Side-chain swaps in a minibinder against an HPt domain-containing protein

Target, an HPt domain-containing protein from Gammaproteobacteria: MEKKPSDLPIIDKNIDKIFTKDSNKVLKELLGLFIQETPKLQTEINLAFREKQQQKLEELLHKLQGSCSYCGWLRLKASIVALENTTAKHNYSKKLLAQFNLELDMALDKAKEITRM

Starting minibinder, 68 residues: NPPKEMSPEEVRAFVEDYEKAGPRAARIQAKNAVASFTNSSVERILALADPGTPFARSLREVYEKKLQ

The site on the target combines helix residues (Val26, Glu29, Leu30, Leu33, Gln36, Glu37, Gly66, Ser69 and Tyr70) with loop residues (Asp12, Ile15, Ile18, Phe19, Thr20, Lys21 and Gly72). Every swap is made in the binder. All structures and binding outcomes here are computed, not measured.

1. Q: Can D17R be regarded as beneficial for engaging the target?
A: Yes, it is predicted to be beneficial, and this design becomes the running best. With Asp17 in helix 1, the binder has no reliable placement. Arg17 forms a salt bridge with target Asp16, rests against Ile15 and Tyr70, and hydrogen-bonds to both their backbones. A long, positive side chain probably suits this acidic neighbourhood better than a negative one.

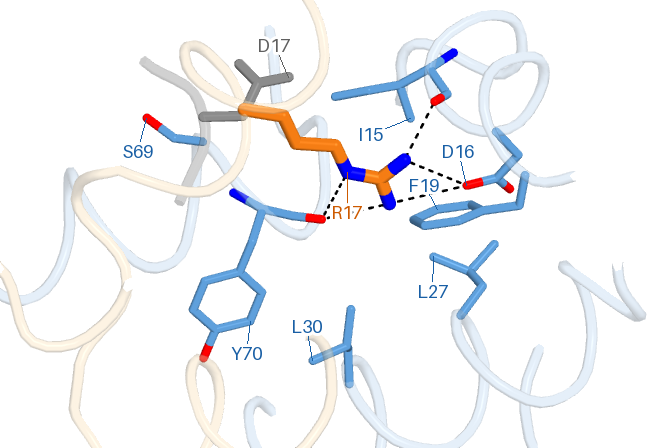
D17R near target Ile15, Asp16 and Tyr70, with the old side chain gray, the new one orange and target residues blue. Each close-up shows one of several predicted models, with close polar atoms joined by dashes; the text counts only contacts that most of the models share.

2. Q: How does K4T affect the favourability of binding?
A: It is essentially unaffected in the prediction, so Lys4 stays. Lysine and threonine alike only graze target Ile18 from this loop. Binder Arg17 loses its hydrogen bond to the target's Tyr70 backbone at no apparent cost.

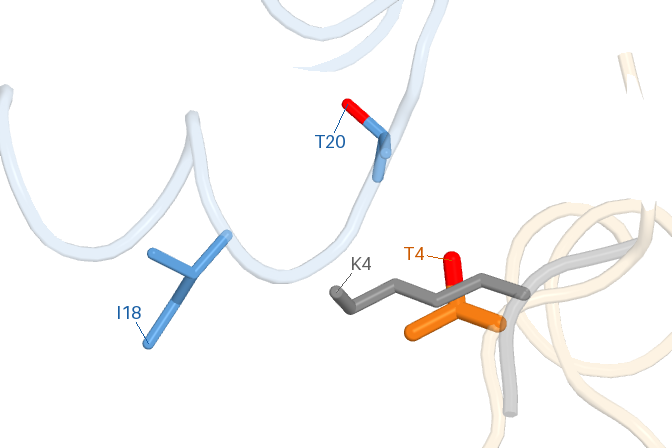
K4T beside target Ile18 and Thr20.

3. Q: What's E10V likely to do to binding?
A: It is predicted to diminish it, and Glu10 is kept. This helix 1 glutamate merely brushes target Ile18, yet with valine the binder cannot be placed reliably. So light a contact does not explain the loss, though valine's poor helix-forming tendency may contribute.

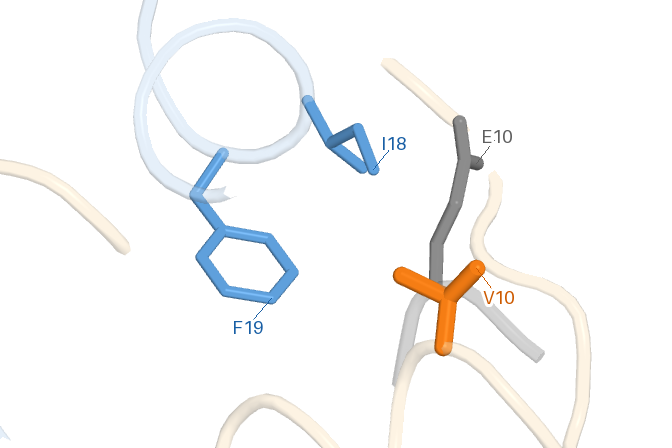
E10V with target Ile18 and Phe19.

4. Q: Could you help me understand how A25E affects recognition of the target?
A: Predicted recognition suffers badly, so the swap is dropped. Ala25 in helix 2 sits against target Tyr70, whereas the glutamate design has no dependable binding position. There is probably too little room, and too little water, for a larger charged group beside that ring.

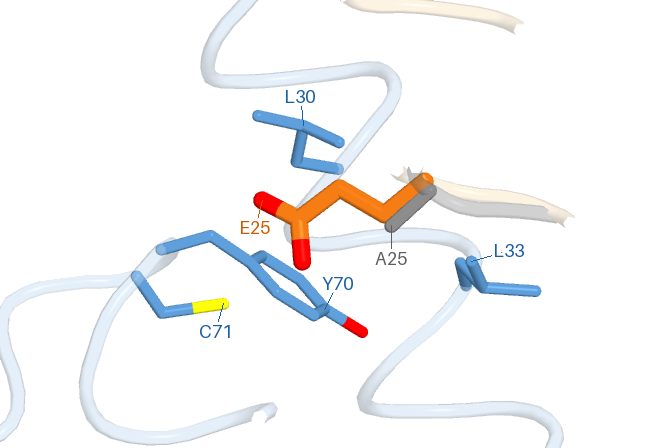
A25E laid onto the earlier design's pose, with target Leu30, Leu33 and Tyr70.

5. Q: Plainly, does N32E help or harm binding?
A: Neither, according to the prediction, and the running best stands. Asn32 in helix 2 touches target Val26, and glutamate reaches Phe19 as well. Binder Gln29 also meets target Leu30, and binder Phe37 meets target Ile18. The cost of putting a charge beside nonpolar residues may cancel these gains.

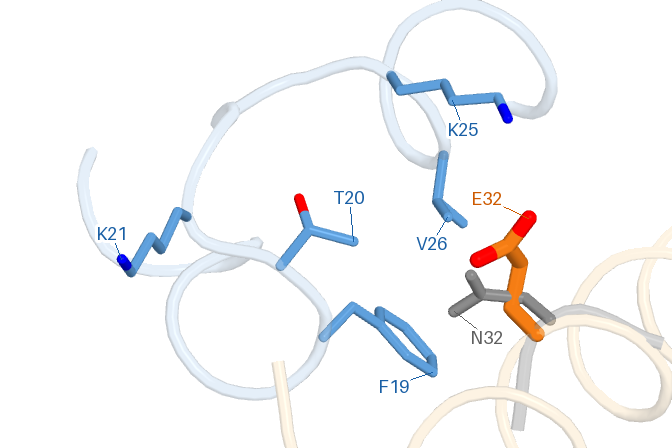
N32E near target Phe19, Lys21 and Val26.

6. Q: Which binds more tightly, the N32A design or the running best?
A: The N32A design, by a wide predicted margin, and it becomes the running best. Ala32 keeps target Val26 and adds Phe19. Glutamate makes the same contacts without benefit, so being small and nonpolar seems to be what counts. Elsewhere, binder Lys20 meets target Gly66, and binder Gln29 meets target Leu30. Binder Arg17 moves its salt bridge from target Asp16 to Asp12 and gives up its hydrogen bond to the Tyr70 backbone.

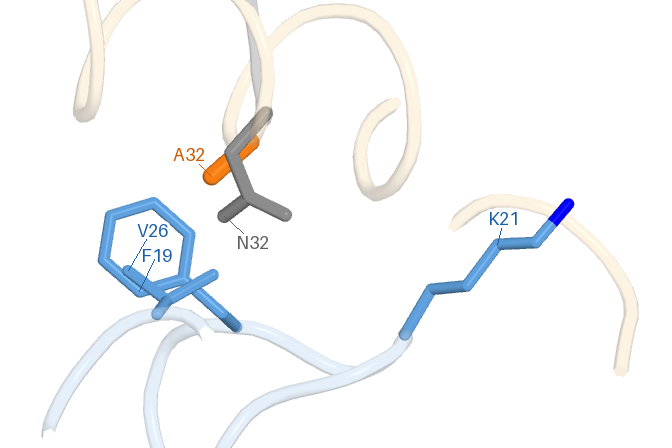
N32A with target Phe19, Lys21 and Val26.

7. Q: Can I28M be regarded as beneficial for engaging the target?
A: No, it is predicted to be strongly detrimental, so Ile28 stays. From helix 2, isoleucine spans target Glu29, Leu30 and Leu33, while methionine misses Leu33. Both are hydrophobic, which suggests that isoleucine's branched shape matters here.

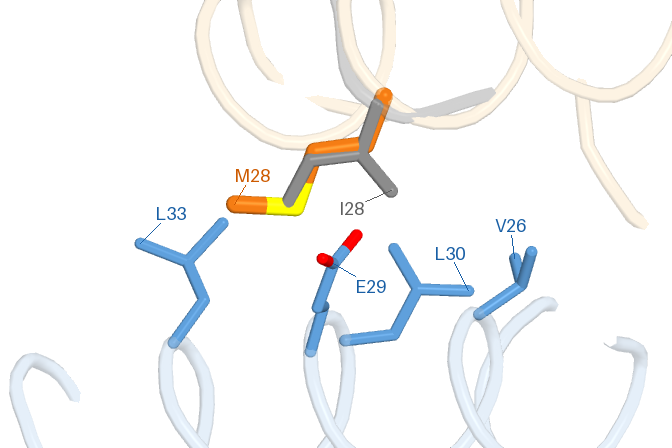
I28M against target Glu29, Leu30 and Leu33.

8. Q: How does R17E affect the favourability of binding?
A: Computed favourability drops sharply, and Arg17 is retained. In the running best it pairs with target Asp12, lies against Ile15, Ile18 and Tyr70, and hydrogen-bonds to the Ser69 backbone. Glutamate, like the original aspartate, leaves the binder's placement uncertain. Repulsion from target Asp12 and Asp16 could explain both cases.

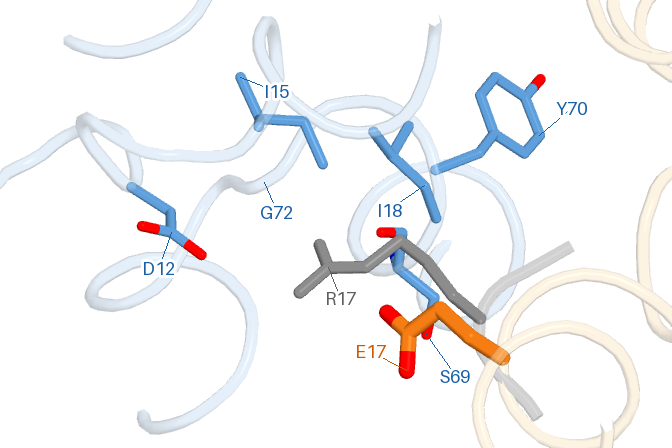
R17E among target Asp12, Ile15, Ile18, Ser69 and Tyr70.

9. Q: What's A33L likely to do to binding?
A: It is expected to diminish it greatly, so Ala33 stays. Leucine turns a glancing contact between helix 2 and target Phe19 into a fuller one. However, binder Arg17 and Ser36 each lose a hydrogen bond, to target Ser69 and Thr20 respectively, and binder Lys20 leaves target Gly66. The extra bulk may lever the surfaces apart.

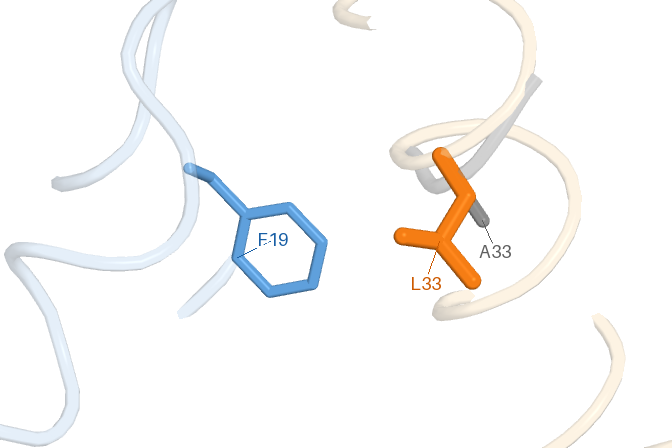
A33L beside target Phe19.

10. Q: Could you explain what Q29I does to recognition of the target?
A: Predicted recognition improves greatly, making this design the running best. Both side chains contact target Leu30 from helix 2, and binder Lys20 loses touch with target Gly66, so the contacts alone do not explain the gain. Plausibly, isoleucine is a better partner for leucine than a polar amide, which is costly to bury.

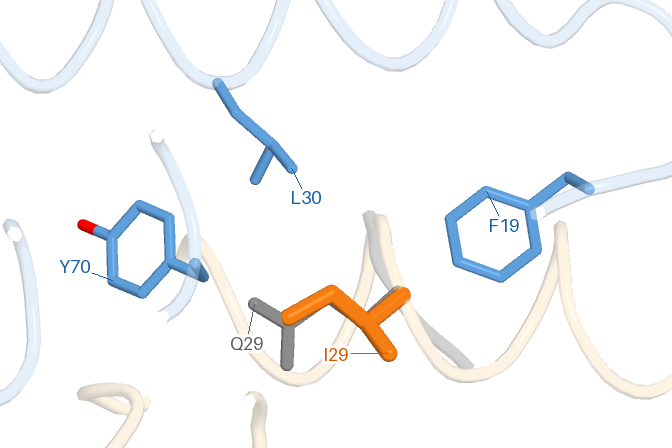
Q29I with target Phe19, Leu30 and Tyr70.

11. Q: In plain terms, does R24M help or harm binding?
A: Neither, really, as modelled, and Arg24 stays. This helix 2 arginine lies on target Leu33, hydrogen-bonds to Gln36 and forms a salt bridge with Glu37. Methionine keeps only the Leu33 contact. The polar links apparently add little on balance, perhaps because water competes for them.

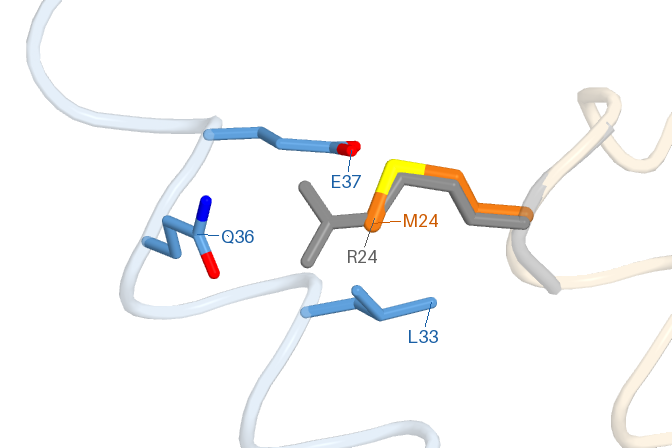
R24M near target Leu33, Gln36 and Glu37.

12. Q: Comparing the S58T design with the running best, which binds more tightly?
A: Neither; they look equivalent in the prediction, so Ser58 remains. This helix 4 position makes no consistent contact with the target as either serine or threonine.

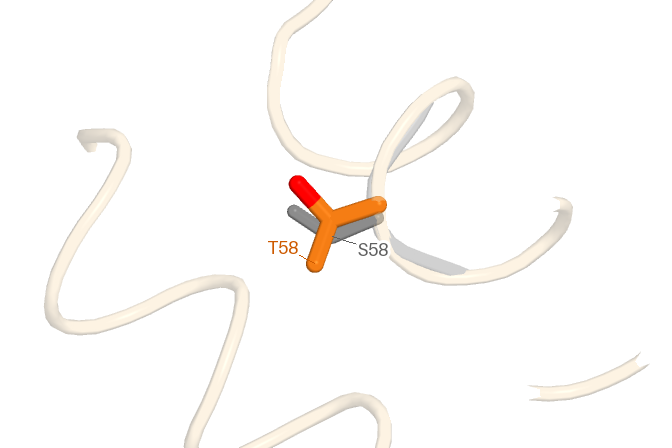
S58T, with no target residue close enough to draw.

13. Q: Can E61A be considered beneficial for engaging the target?
A: No, it is predicted to be inconsequential and is not carried forward. Neither glutamate nor alanine holds a target contact from this part of helix 4, so the charge probably matters little.

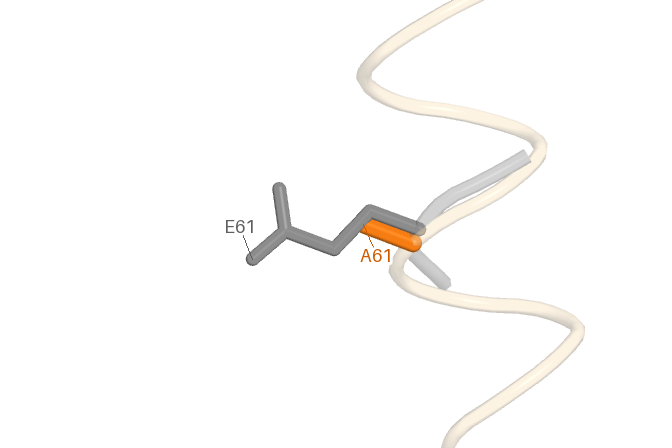
E61A, with no target residue near enough to appear.

14. Q: How is the favourability of binding affected by I28A?
A: It is computed to go down, and Ile28 is kept. Alanine still touches target Glu29 but falls short of Leu30 and Leu33. Both replacements lose Leu33, suggesting that covering it matters, though the contacts do not explain why methionine costs more.

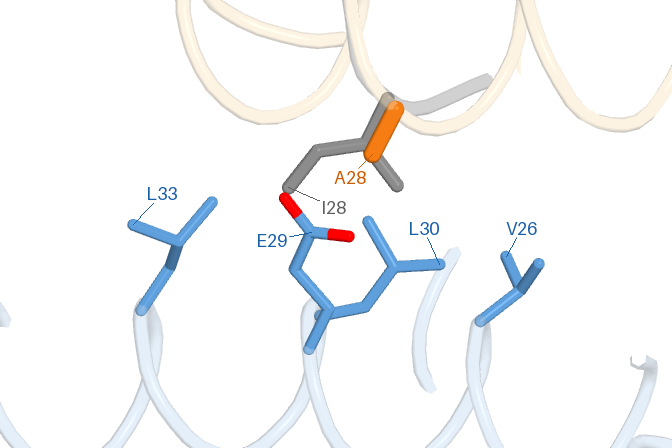
I28A with target Glu29, Leu30 and Leu33.

15. Q: What's N39D likely to do to binding?
A: Next to nothing, the prediction says, and the running best is unchanged. Neither the amide nor the acid has a lasting target contact at this helix 3 position.

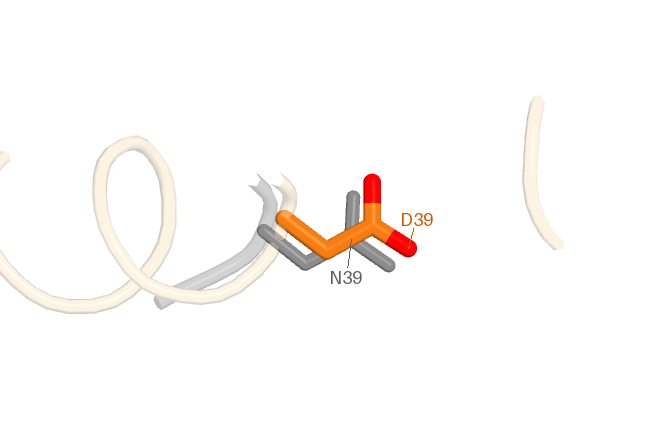
N39D, with no target residue within drawing range.

16. Q: Could you help me understand the effect of A21I on recognition?
A: Modelled recognition suffers severely, so Ala21 stays. This loop alanine rests on target Tyr70. Isoleucine keeps that contact and adds Gly66, while binder Ile29 gains target Phe19. Yet binder Arg17 parts from target Ile15, and binder Ile28 from target Leu33. The larger side chain seems to shift the binder off more valuable contacts.

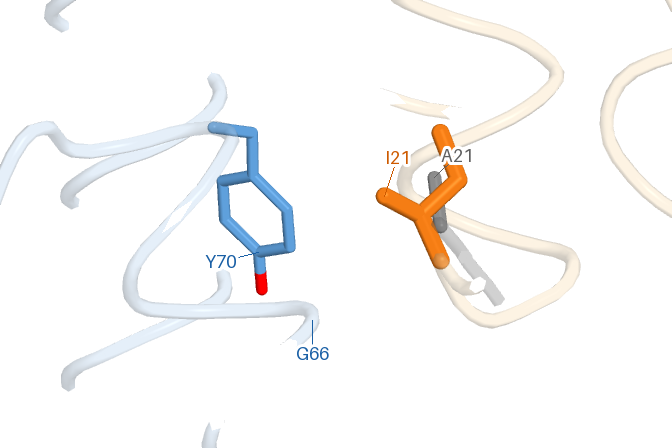
A21I beside target Gly66 and Tyr70.

17. Q: Put plainly, does S36H help or harm binding?
A: It harms predicted binding, and Ser36 is kept. At the end of helix 2, serine nestles against target Phe19 and Thr20, hydrogen-bonds to the Thr20 and Lys21 backbones, and bonds to Thr20 through its own backbone too. Histidine keeps Phe19 but trades the rest for contact and a hydrogen bond with target Asp22. Binder Lys4 also loses target Thr20. A small hydroxyl probably fits this target loop better than a ring.

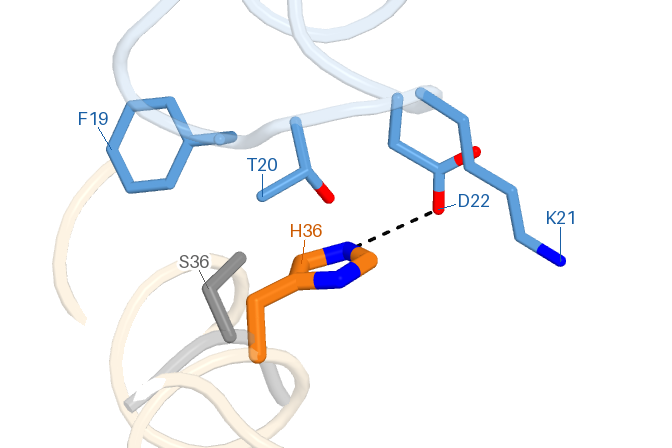
S36H with target Phe19, Thr20, Lys21 and Asp22.

The best design overall is D17R+N32A+Q29I, which has a confidently modelled interface and is predicted to bind far better than the start.

Its sequence: NPPKEMSPEEVRAFVERYEKAGPRAARIIAKAAVASFTNSSVERILALADPGTPFARSLREVYEKKLQ

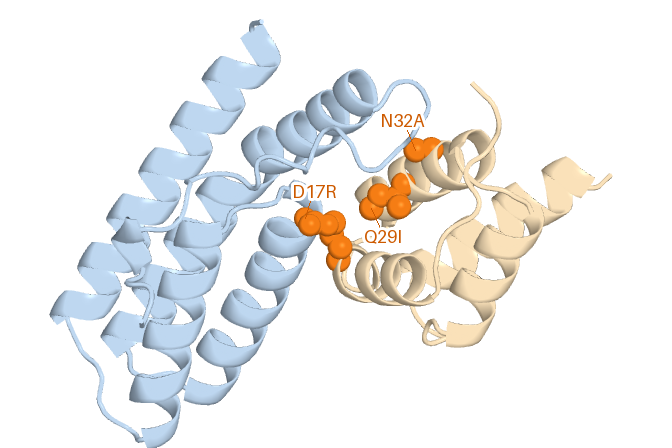
The whole final complex, with the target pale blue, the binder pale orange and the side chains that differ from the start as orange spheres.

For this target, the predictions favour a close-fitting nonpolar face flanked by polar anchors. Binder position 17 does best with arginine, facing target Asp12, and position 36 with serine, bonded to the target loop at Thr20 and Lys21. Between them, the binder does best with isoleucines at 28 and 29 around target Leu30, alanines at 21 and 25 against target Tyr70, and alanines at 32 and 33 by target Phe19. Binder Phe14, Tyr18 and Phe37 also contact target Phe19, but no swap tests them. Binder position 24 accepts arginine or methionine over target Leu33.

The predictions argue against acids at binder positions 17 and 25, extra bulk at 21, 33 and 36, polar side chains at 29 and 32, methionine or alanine at 28, and valine at 10. The swaps tried at 4, 39, 58 and 61, which have little or no target contact, leave predicted binding about the same.